Student: The target is gamma-aminobutyrate:alpha-ketoglutarate aminotransferase from Pseudomonadota.

Target sequence: MAAAHAVLDVIAEEQLCQRAEQLGSHLQEVLNQARATCPAIVDVRGRGSMVAVEFNDPQTGEPSPEFTRLVQQKAQENGLLLLSCGVYGNVIRFLYPLTIPDAQFSKALDILARVLKS

Starting minibinder: HYYESENGAVVLRLMRLGGLETYVMVSYSKDDGMSEEQIRVAKRLIRAVMNGDPEEVERALREYQAIAAR

Folding the sequences together gives this model.
């Protein structure tokens, strides 16, 4: 019994790690593709499903809480509510349960991609 | 969906806000550069989402944004 439980625990942990990498990679791909049309995006970073995007004013190079707030507001207007964070208020961090259904995750990413193009 | 750990919390819920079906993906982490006041209000917001209380969600969000603008 104990050995069987240990094996199942290891398999479950590996599947959660793979899920976290899968979801996080998909999110980072969307964010990195958005950089082509959104010069305010100065950094996309993450480990597994702990992903963040950081915004600066492309004219001054300074952190842009104003642009970050616009992104949050546009996402909300399109049916995706996110919070900003960071010492300068210029970061959006994405954290979601790994049990999120694929359809819901894809909808959130579609909204995010749309918002960042505008 | 709700998850909480020693370092933060996340909520994922579909709810109607201001007449719009809204996918709420709200989280906080102690490592996010948030002040203690921001964390308190983020927790209030997450509780409002968990309770299915859209008016409280909007009030907490306004408070959070006001703190962040300082």
């Amino acid at each position: 019994m104990a050995a069987a439980h240990a094996v199942l625990d290891v398999i479950a942990e590996e599947q959660l790690c793979q899920r976290a990498e899968q979801l996080g990679s998909h999110l980072q791909e969307v964010l990195n593709q958005a950089r082509a049309t959104c010069p305010a995006i100065v950094d996309v970073r993450g480990r597994g499903s702990m992903v963040a995007v950081e915004f600066n004013d492309p004219q001054t190079g300074e952190p842009s809480p104003e642009f970050t707030r616009l992104v949050q507001q546009k996402a909300q207007e399109n049916g995706l509510l996110l919070l900003s964070c960071g010492v300068y208020g210029n970061v959006i961090r994405f954290l979601y349960p790994l049990t999120i259904p694929d359809a819901q995750f894809s909808k959130a990413l579609d909204i995010l991609a749309r918002v960042l193009k505008s | 969906h709700y998850y909480e750990s020693e370092n933060g919390a996340v909520v994922l819920r579909l709810m109607r806000l201001g007449g719009l079906e809204t996918y709420v993906m709200v989280s906080y982490s102690k490592d996010d550069g948030m002040s203690e006041e921001q964390i308190r209000v983020a927790k209030r917001l997450i509780r409002a989402v968990m309770n299915g209380d859209p008016e409280e969600v909007e009030r907490a969000l306004r408070e959070y944004q006001a703190i962040a603008a300082r």

Tutor: All the structures and binding effects we discuss are computed predictions, not measurements.

Student: Does L12F make the binder stick better to the target?

Tutor: Yes, predicted binding improves greatly, and this design becomes the baseline. Leu12, on the binder's second strand, rests against target Pro97 and Ile100. Phenylalanine keeps both contacts and also reaches target Gln104, so its larger, flat ring probably covers this mostly nonpolar patch more fully.

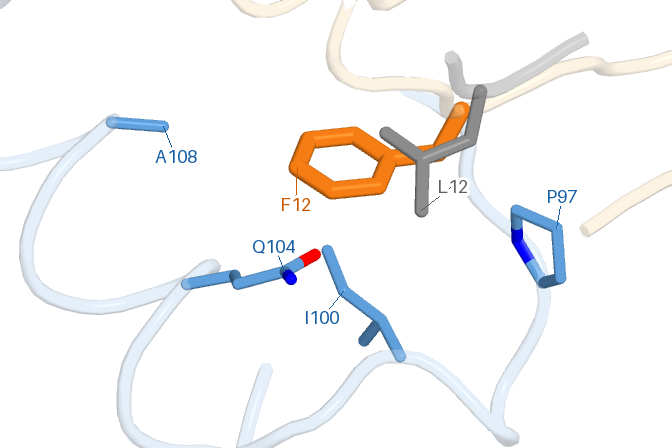
L12F beside target Pro97, Ile100, Gln104 and Ala108, with the old side chain gray, the new one orange and target residues blue. The close-ups each come from a single predicted structure, whose polar contacts are dashed; some don't hold up in repeat predictions, and the text doesn't count them.

Student: Any binding benefit from V26M?

Tutor: None, it's a predicted liability, so Val26 stays. From the binder's third strand, valine touches target Leu83, and methionine adds target Leu81. That extra reach may not repay the loss of a rigid, branched residue well suited to a strand.

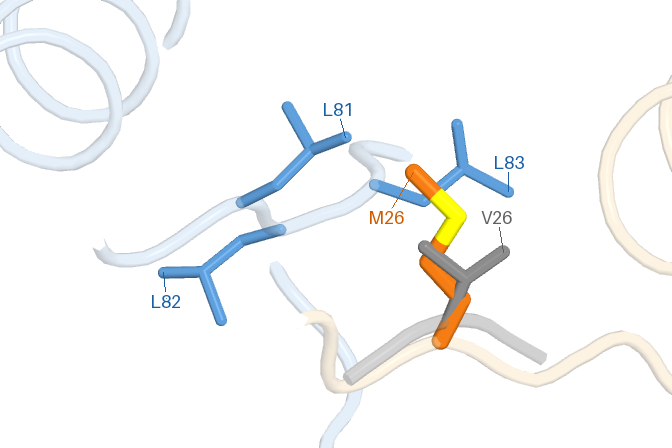
V26M with target Leu81, Leu82 and Leu83.

Student: Would L20R hurt how this binder sticks?

Tutor: No, it has no real predicted effect, and the baseline keeps Leu20. This third-strand residue lies against target Gly79. Arginine does too, and adds a hydrogen bond to the backbone of target Glu77, perhaps offset by the cost of pinning down a flexible side chain.

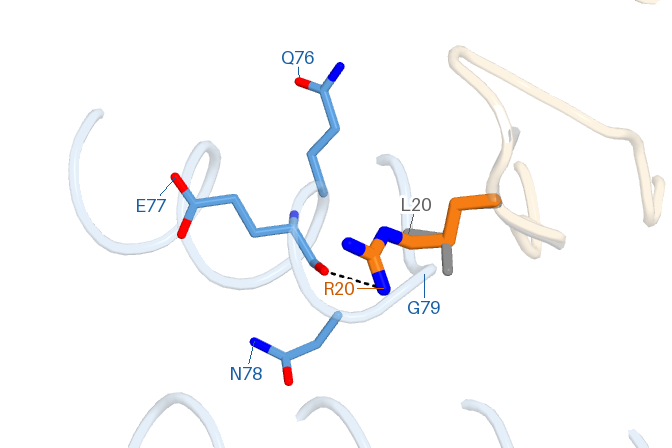
L20R with target Gln76, Glu77, Asn78 and Gly79.

Student: Would Y28E compromise the binder's hold?

Tutor: Yes, the modelled hold is far weaker, so Tyr28 stays. It sits on the third strand and only grazes target Arg93, yet with glutamate the binder cannot be placed reliably. So faint a contact doesn't explain the loss; the ring may support the binder's own fold.

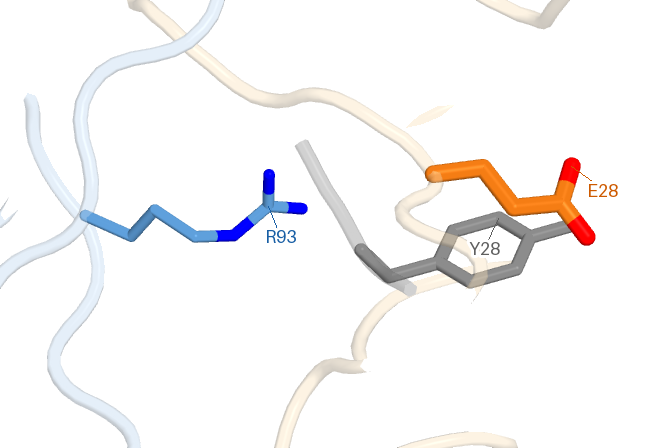
Y28E near target Arg93, with the variant overlaid on the earlier design's pose.

Student: Would V10A with L14P be a step backward?

Tutor: No, a predicted step forward, and both join the baseline. On the second strand, Ala10 keeps valine's contacts with target Leu95 and Tyr96 but loses Pro97. Binder Leu14 has no lasting contact, while Pro14 brushes target Gln104. Elsewhere, binder Tyr3 gains target Leu95. The binder may settle a little differently, but neither change can be credited alone.

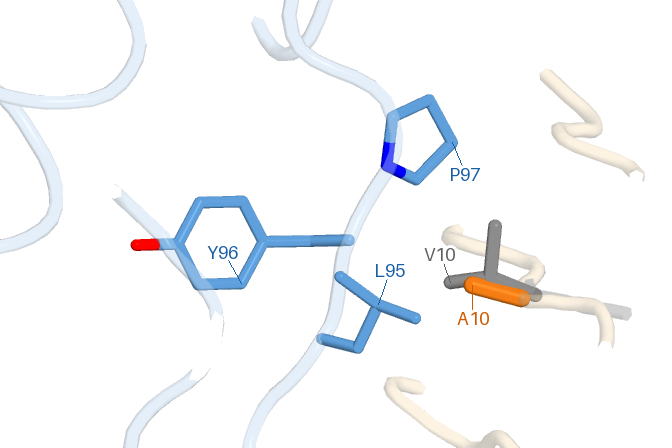
V10A with target Leu95, Tyr96 and Pro97.

Student: Does A10G with F12L make the binder stick better?

Tutor: No, predicted binding is much worse, and neither is kept. Gly10 loses alanine's contact with target Tyr96 and scarcely reaches Leu95. Leu12 touches target Tyr96, Pro97 and Ile100 but gives up Gln104. Both changes remove nonpolar bulk, and glycine can loosen a strand, so either could be responsible.

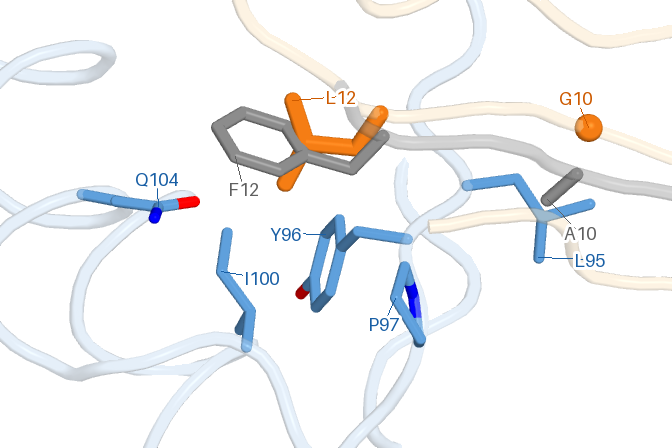
F12L and A10G with target Leu95, Tyr96, Pro97, Ile100 and Gln104.

Student: Any benefit from F12W?

Tutor: None, it's a large predicted liability, so Phe12 stays. Tryptophan retains phenylalanine's partners, reaches target Ala108 and hydrogen-bonds to target Gln104. However, binder Tyr23 loses target Ala108, and binder Val26 loses target Leu82. The bigger ring may crowd the interface, which would make phenylalanine the best fit between too small and too large.

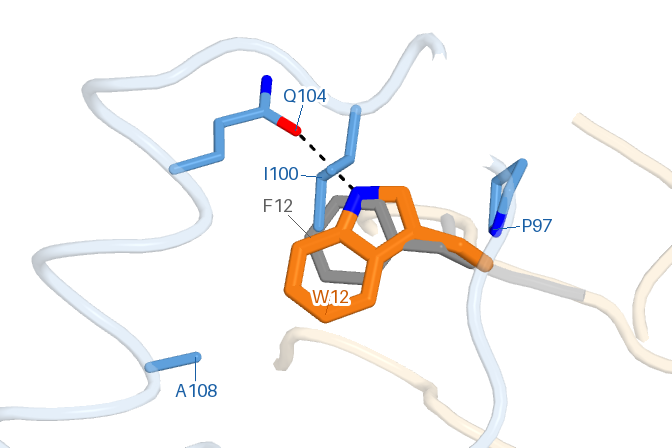
F12W with target Pro97, Ile100, Gln104 and Ala108.

Student: Would V26W with Q65Y hurt binding?

Tutor: Yes, the pair is predicted to hurt badly and is dropped. In the baseline, Val26 nestles against target Leu81, Leu82 and Leu83, while Gln65, on the binder's second helix, hydrogen-bonds to target Gln72. The variant has no dependable bound arrangement. Crowding at position 26 would fit the methionine result, but the two changes can't be separated.

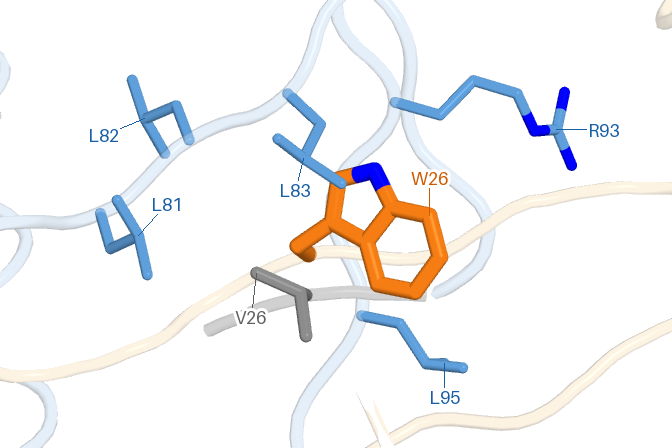
V26W with target Leu81, Leu82, Leu83, Arg93 and Leu95.

Student: Would L45E compromise the hold?

Tutor: Yes, the hold is expected to weaken, so Leu45 remains. From the binder's first helix it leans on target Leu83, whereas glutamate only skims target Leu81 and Leu83. A charged group prefers water and probably makes a poor neighbor for these leucines.

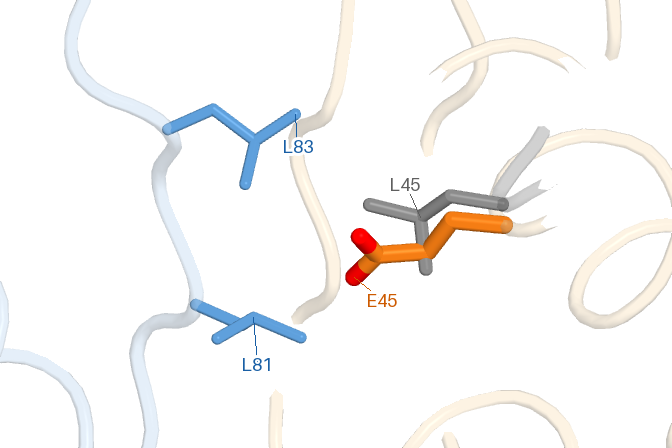
L45E with target Leu81 and Leu83.

Student: Would F12L alone be a step backward?

Tutor: Yes, computed binding worsens sharply, and Phe12 stays. Leucine keeps target Pro97 and Ile100 but loses Gln104, mirroring the first design. This change could therefore account for the loss seen alongside A10G, leaving glycine's own effect unknown.

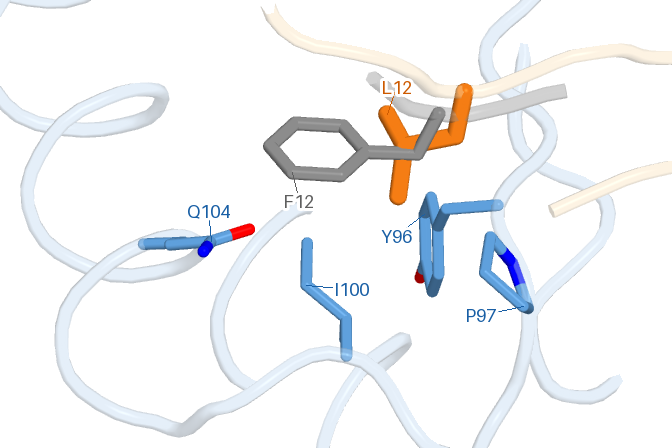
F12L with target Tyr96, Pro97, Ile100 and Gln104.

Student: Does Y23L with G33E improve binding?

Tutor: No, predicted binding stays roughly where it is, and neither is kept. On the third strand, Leu23 loses tyrosine's contact with target Gln104 but keeps Lys107 and Ala108, along with the backbone hydrogen bonds to target Gly79 and Leu81. In a binder loop, Gly33 hardly meets the target, while Glu33 forms salt bridges with target Arg45 and Arg93. The changes may cancel, or each may matter little.

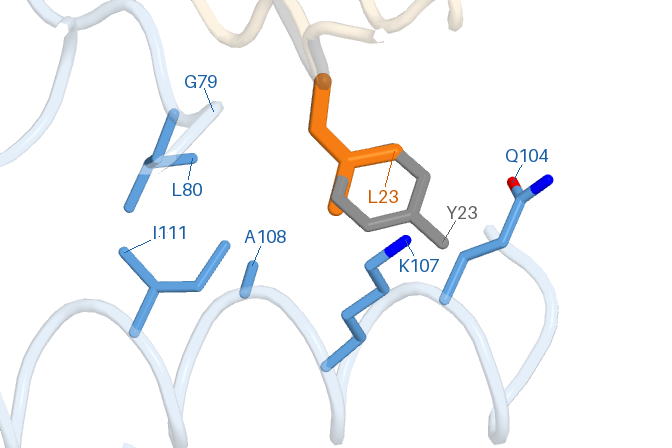
Y23L with target Gly79, Leu80, Gln104, Lys107, Ala108 and Ile111.

Student: Any binding benefit from V11W?

Tutor: None, it's a liability in the prediction, so Val11 stays. This second-strand valine just grazes target Pro97, and tryptophan adds only a faint touch on Ile100. Its bulk may unsettle its neighbors, since binder Ala10 loses target Leu95 and binder Phe12 loses target Gln104.

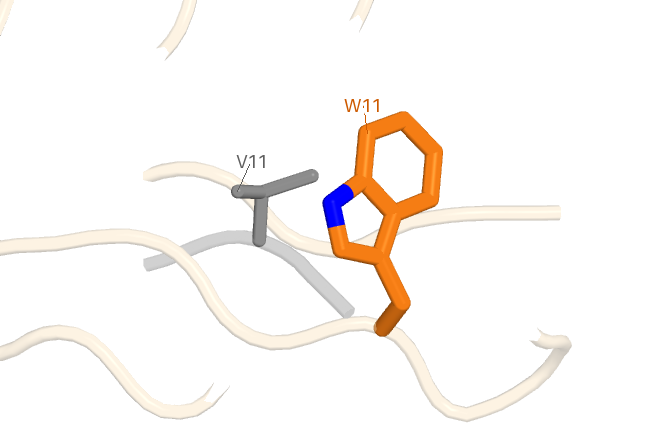
V11W, with the old binder overlaid on the new pose and no target residue close enough to draw.

Student: Would A42I with A68V hurt how the binder sticks?

Tutor: No, the prediction shows no real effect, and both alanines stay. On the first helix, Ile42 firms up alanine's marginal contact with target Leu83. On the second, Val68 trades a light touch on target Arg69 for one on Ser84. Binder Val26 meanwhile loses target Leu81 and Leu82, so packing may simply be redistributed.

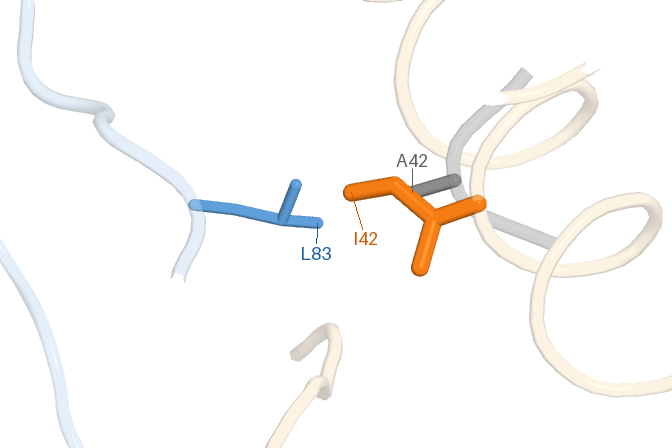
A42I with target Leu83.

Student: Would L61Y compromise the hold?

Tutor: Unlikely; the hold is predicted to tighten, and this becomes the baseline. Leu61, on the second helix, touches only target Leu81. Tyrosine extends to target Gln76 and Leu83 as well, and hydrogen-bonds to the backbone of target Leu82. It plausibly suits this spot because its ring covers the leucines while its hydroxyl finds a polar partner among them.

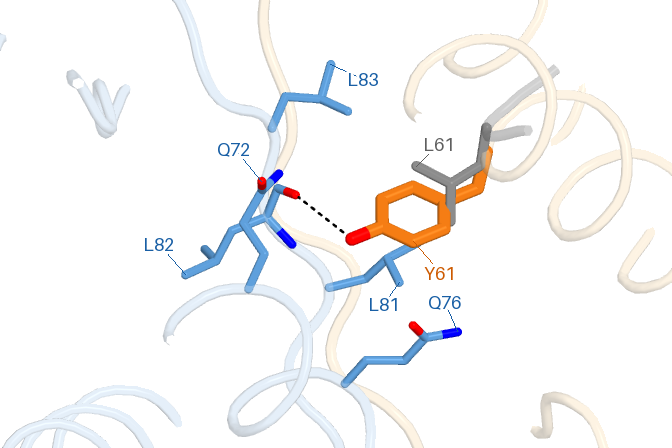
L61Y with target Gln72, Gln76, Leu81, Leu82 and Leu83.

Student: Would D32W be a step backward?

Tutor: No, the prediction is more like standing still, so Asp32 stays. This loop residue forms a salt bridge with target Arg93. Tryptophan gives that up, but still lies against target Cys85 and Arg93, keeps the backbone hydrogen bond with Gly86 and reaches Leu95. Either the new packing compensates or the salt bridge contributes little.

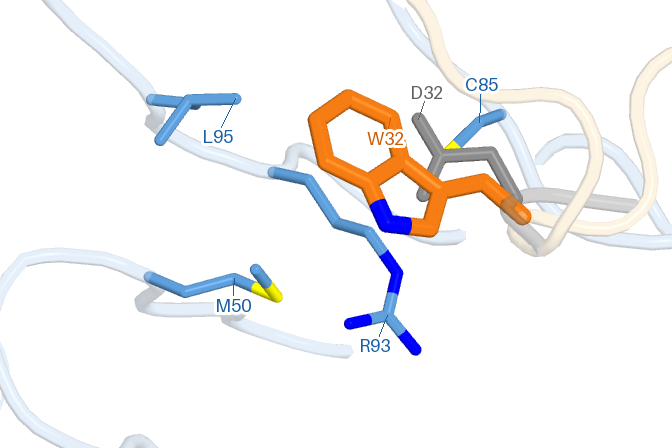
D32W with target Met50, Cys85, Arg93 and Leu95.

Student: Does S5D make the binder stick better?

Tutor: No, computed binding is about the same, and Ser5 stays. Neither residue at this first-strand position makes a lasting contact with the target, which probably explains the indifference.

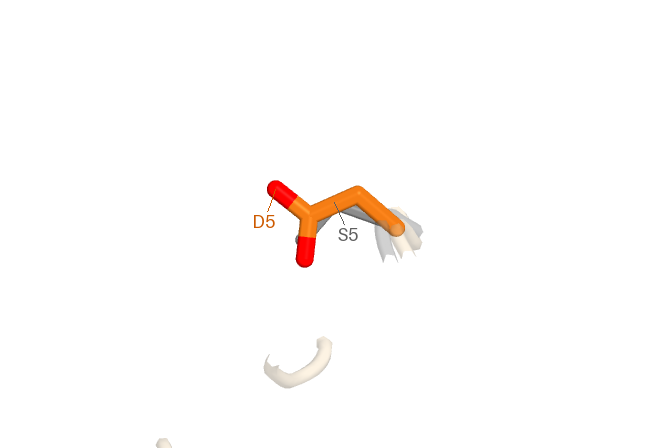
S5D, with no target residue near enough to show.

Student: Any benefit from Y3N with D32N?

Tutor: None, the pair is a major predicted liability and is dropped. Tyr3, on the first strand, covers target Leu95 and Pro97, and asparagine loses both. Asn32 keeps aspartate's packing and backbone bond, with a hydrogen bond to target Arg93 replacing the salt bridge. Since D32W loses that bridge harmlessly, Y3N is the likelier cause, though no design isolates it.

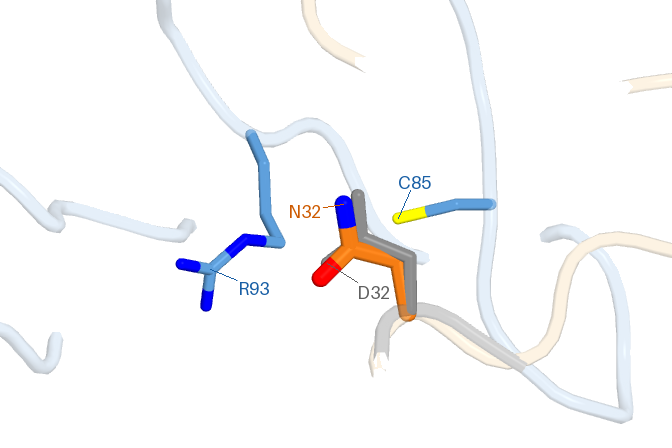
D32N with target Cys85 and Arg93.

Student: Which design ranks best overall?

Tutor: The one carrying V10A, L12F, L14P and L61Y. It is predicted to bind far better than the start, with a confidently modelled interface.

Its sequence: HYYESENGAAVFRPMRLGGLETYVMVSYSKDDGMSEEQIRVAKRLIRAVMNGDPEEVERAYREYQAIAAR

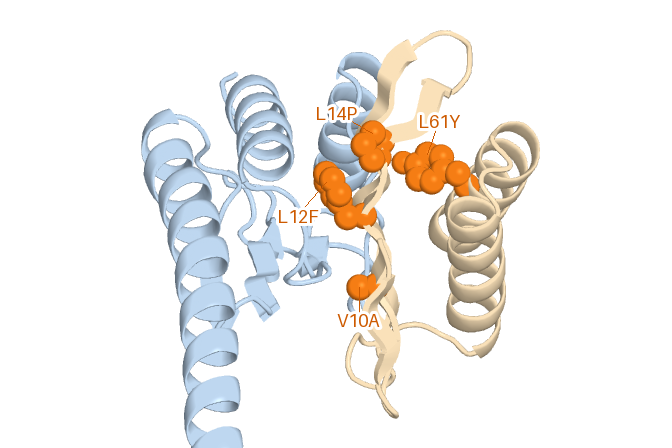
The whole final complex, with the target pale blue, the binder pale orange and side chains that differ from the start as orange spheres.

Student: What does this target want from a binder?

Tutor: The predictions favor a paired strand surrounded by well-fitted nonpolar side chains. Binder Tyr23 and Met25 make the backbone hydrogen bonds to the target's Gly79 to Leu81 stretch. The clearest preference is phenylalanine at binder position 12, against target Ile100 and Gln104, where both leucine and tryptophan fare far worse.

Around target Leu81 to Leu83, they favor a compact valine at binder position 26, a nonpolar leucine at 45 and a tyrosine at 61 that both packs and hydrogen-bonds. On the binder, Ala10 and Pro14 are favored as a pair, Tyr28 is worth keeping, and so, probably, is Tyr3 over target Leu95 and Pro97. Binder positions 5, 20 and 32 each tolerate a quite different residue.

The predictions argue against extra bulk at binder positions 11 and 26, and against glutamate at 28 or 45. Added hydrogen bonds and salt bridges do not reliably improve predicted binding, so a side chain's fit appears to come first.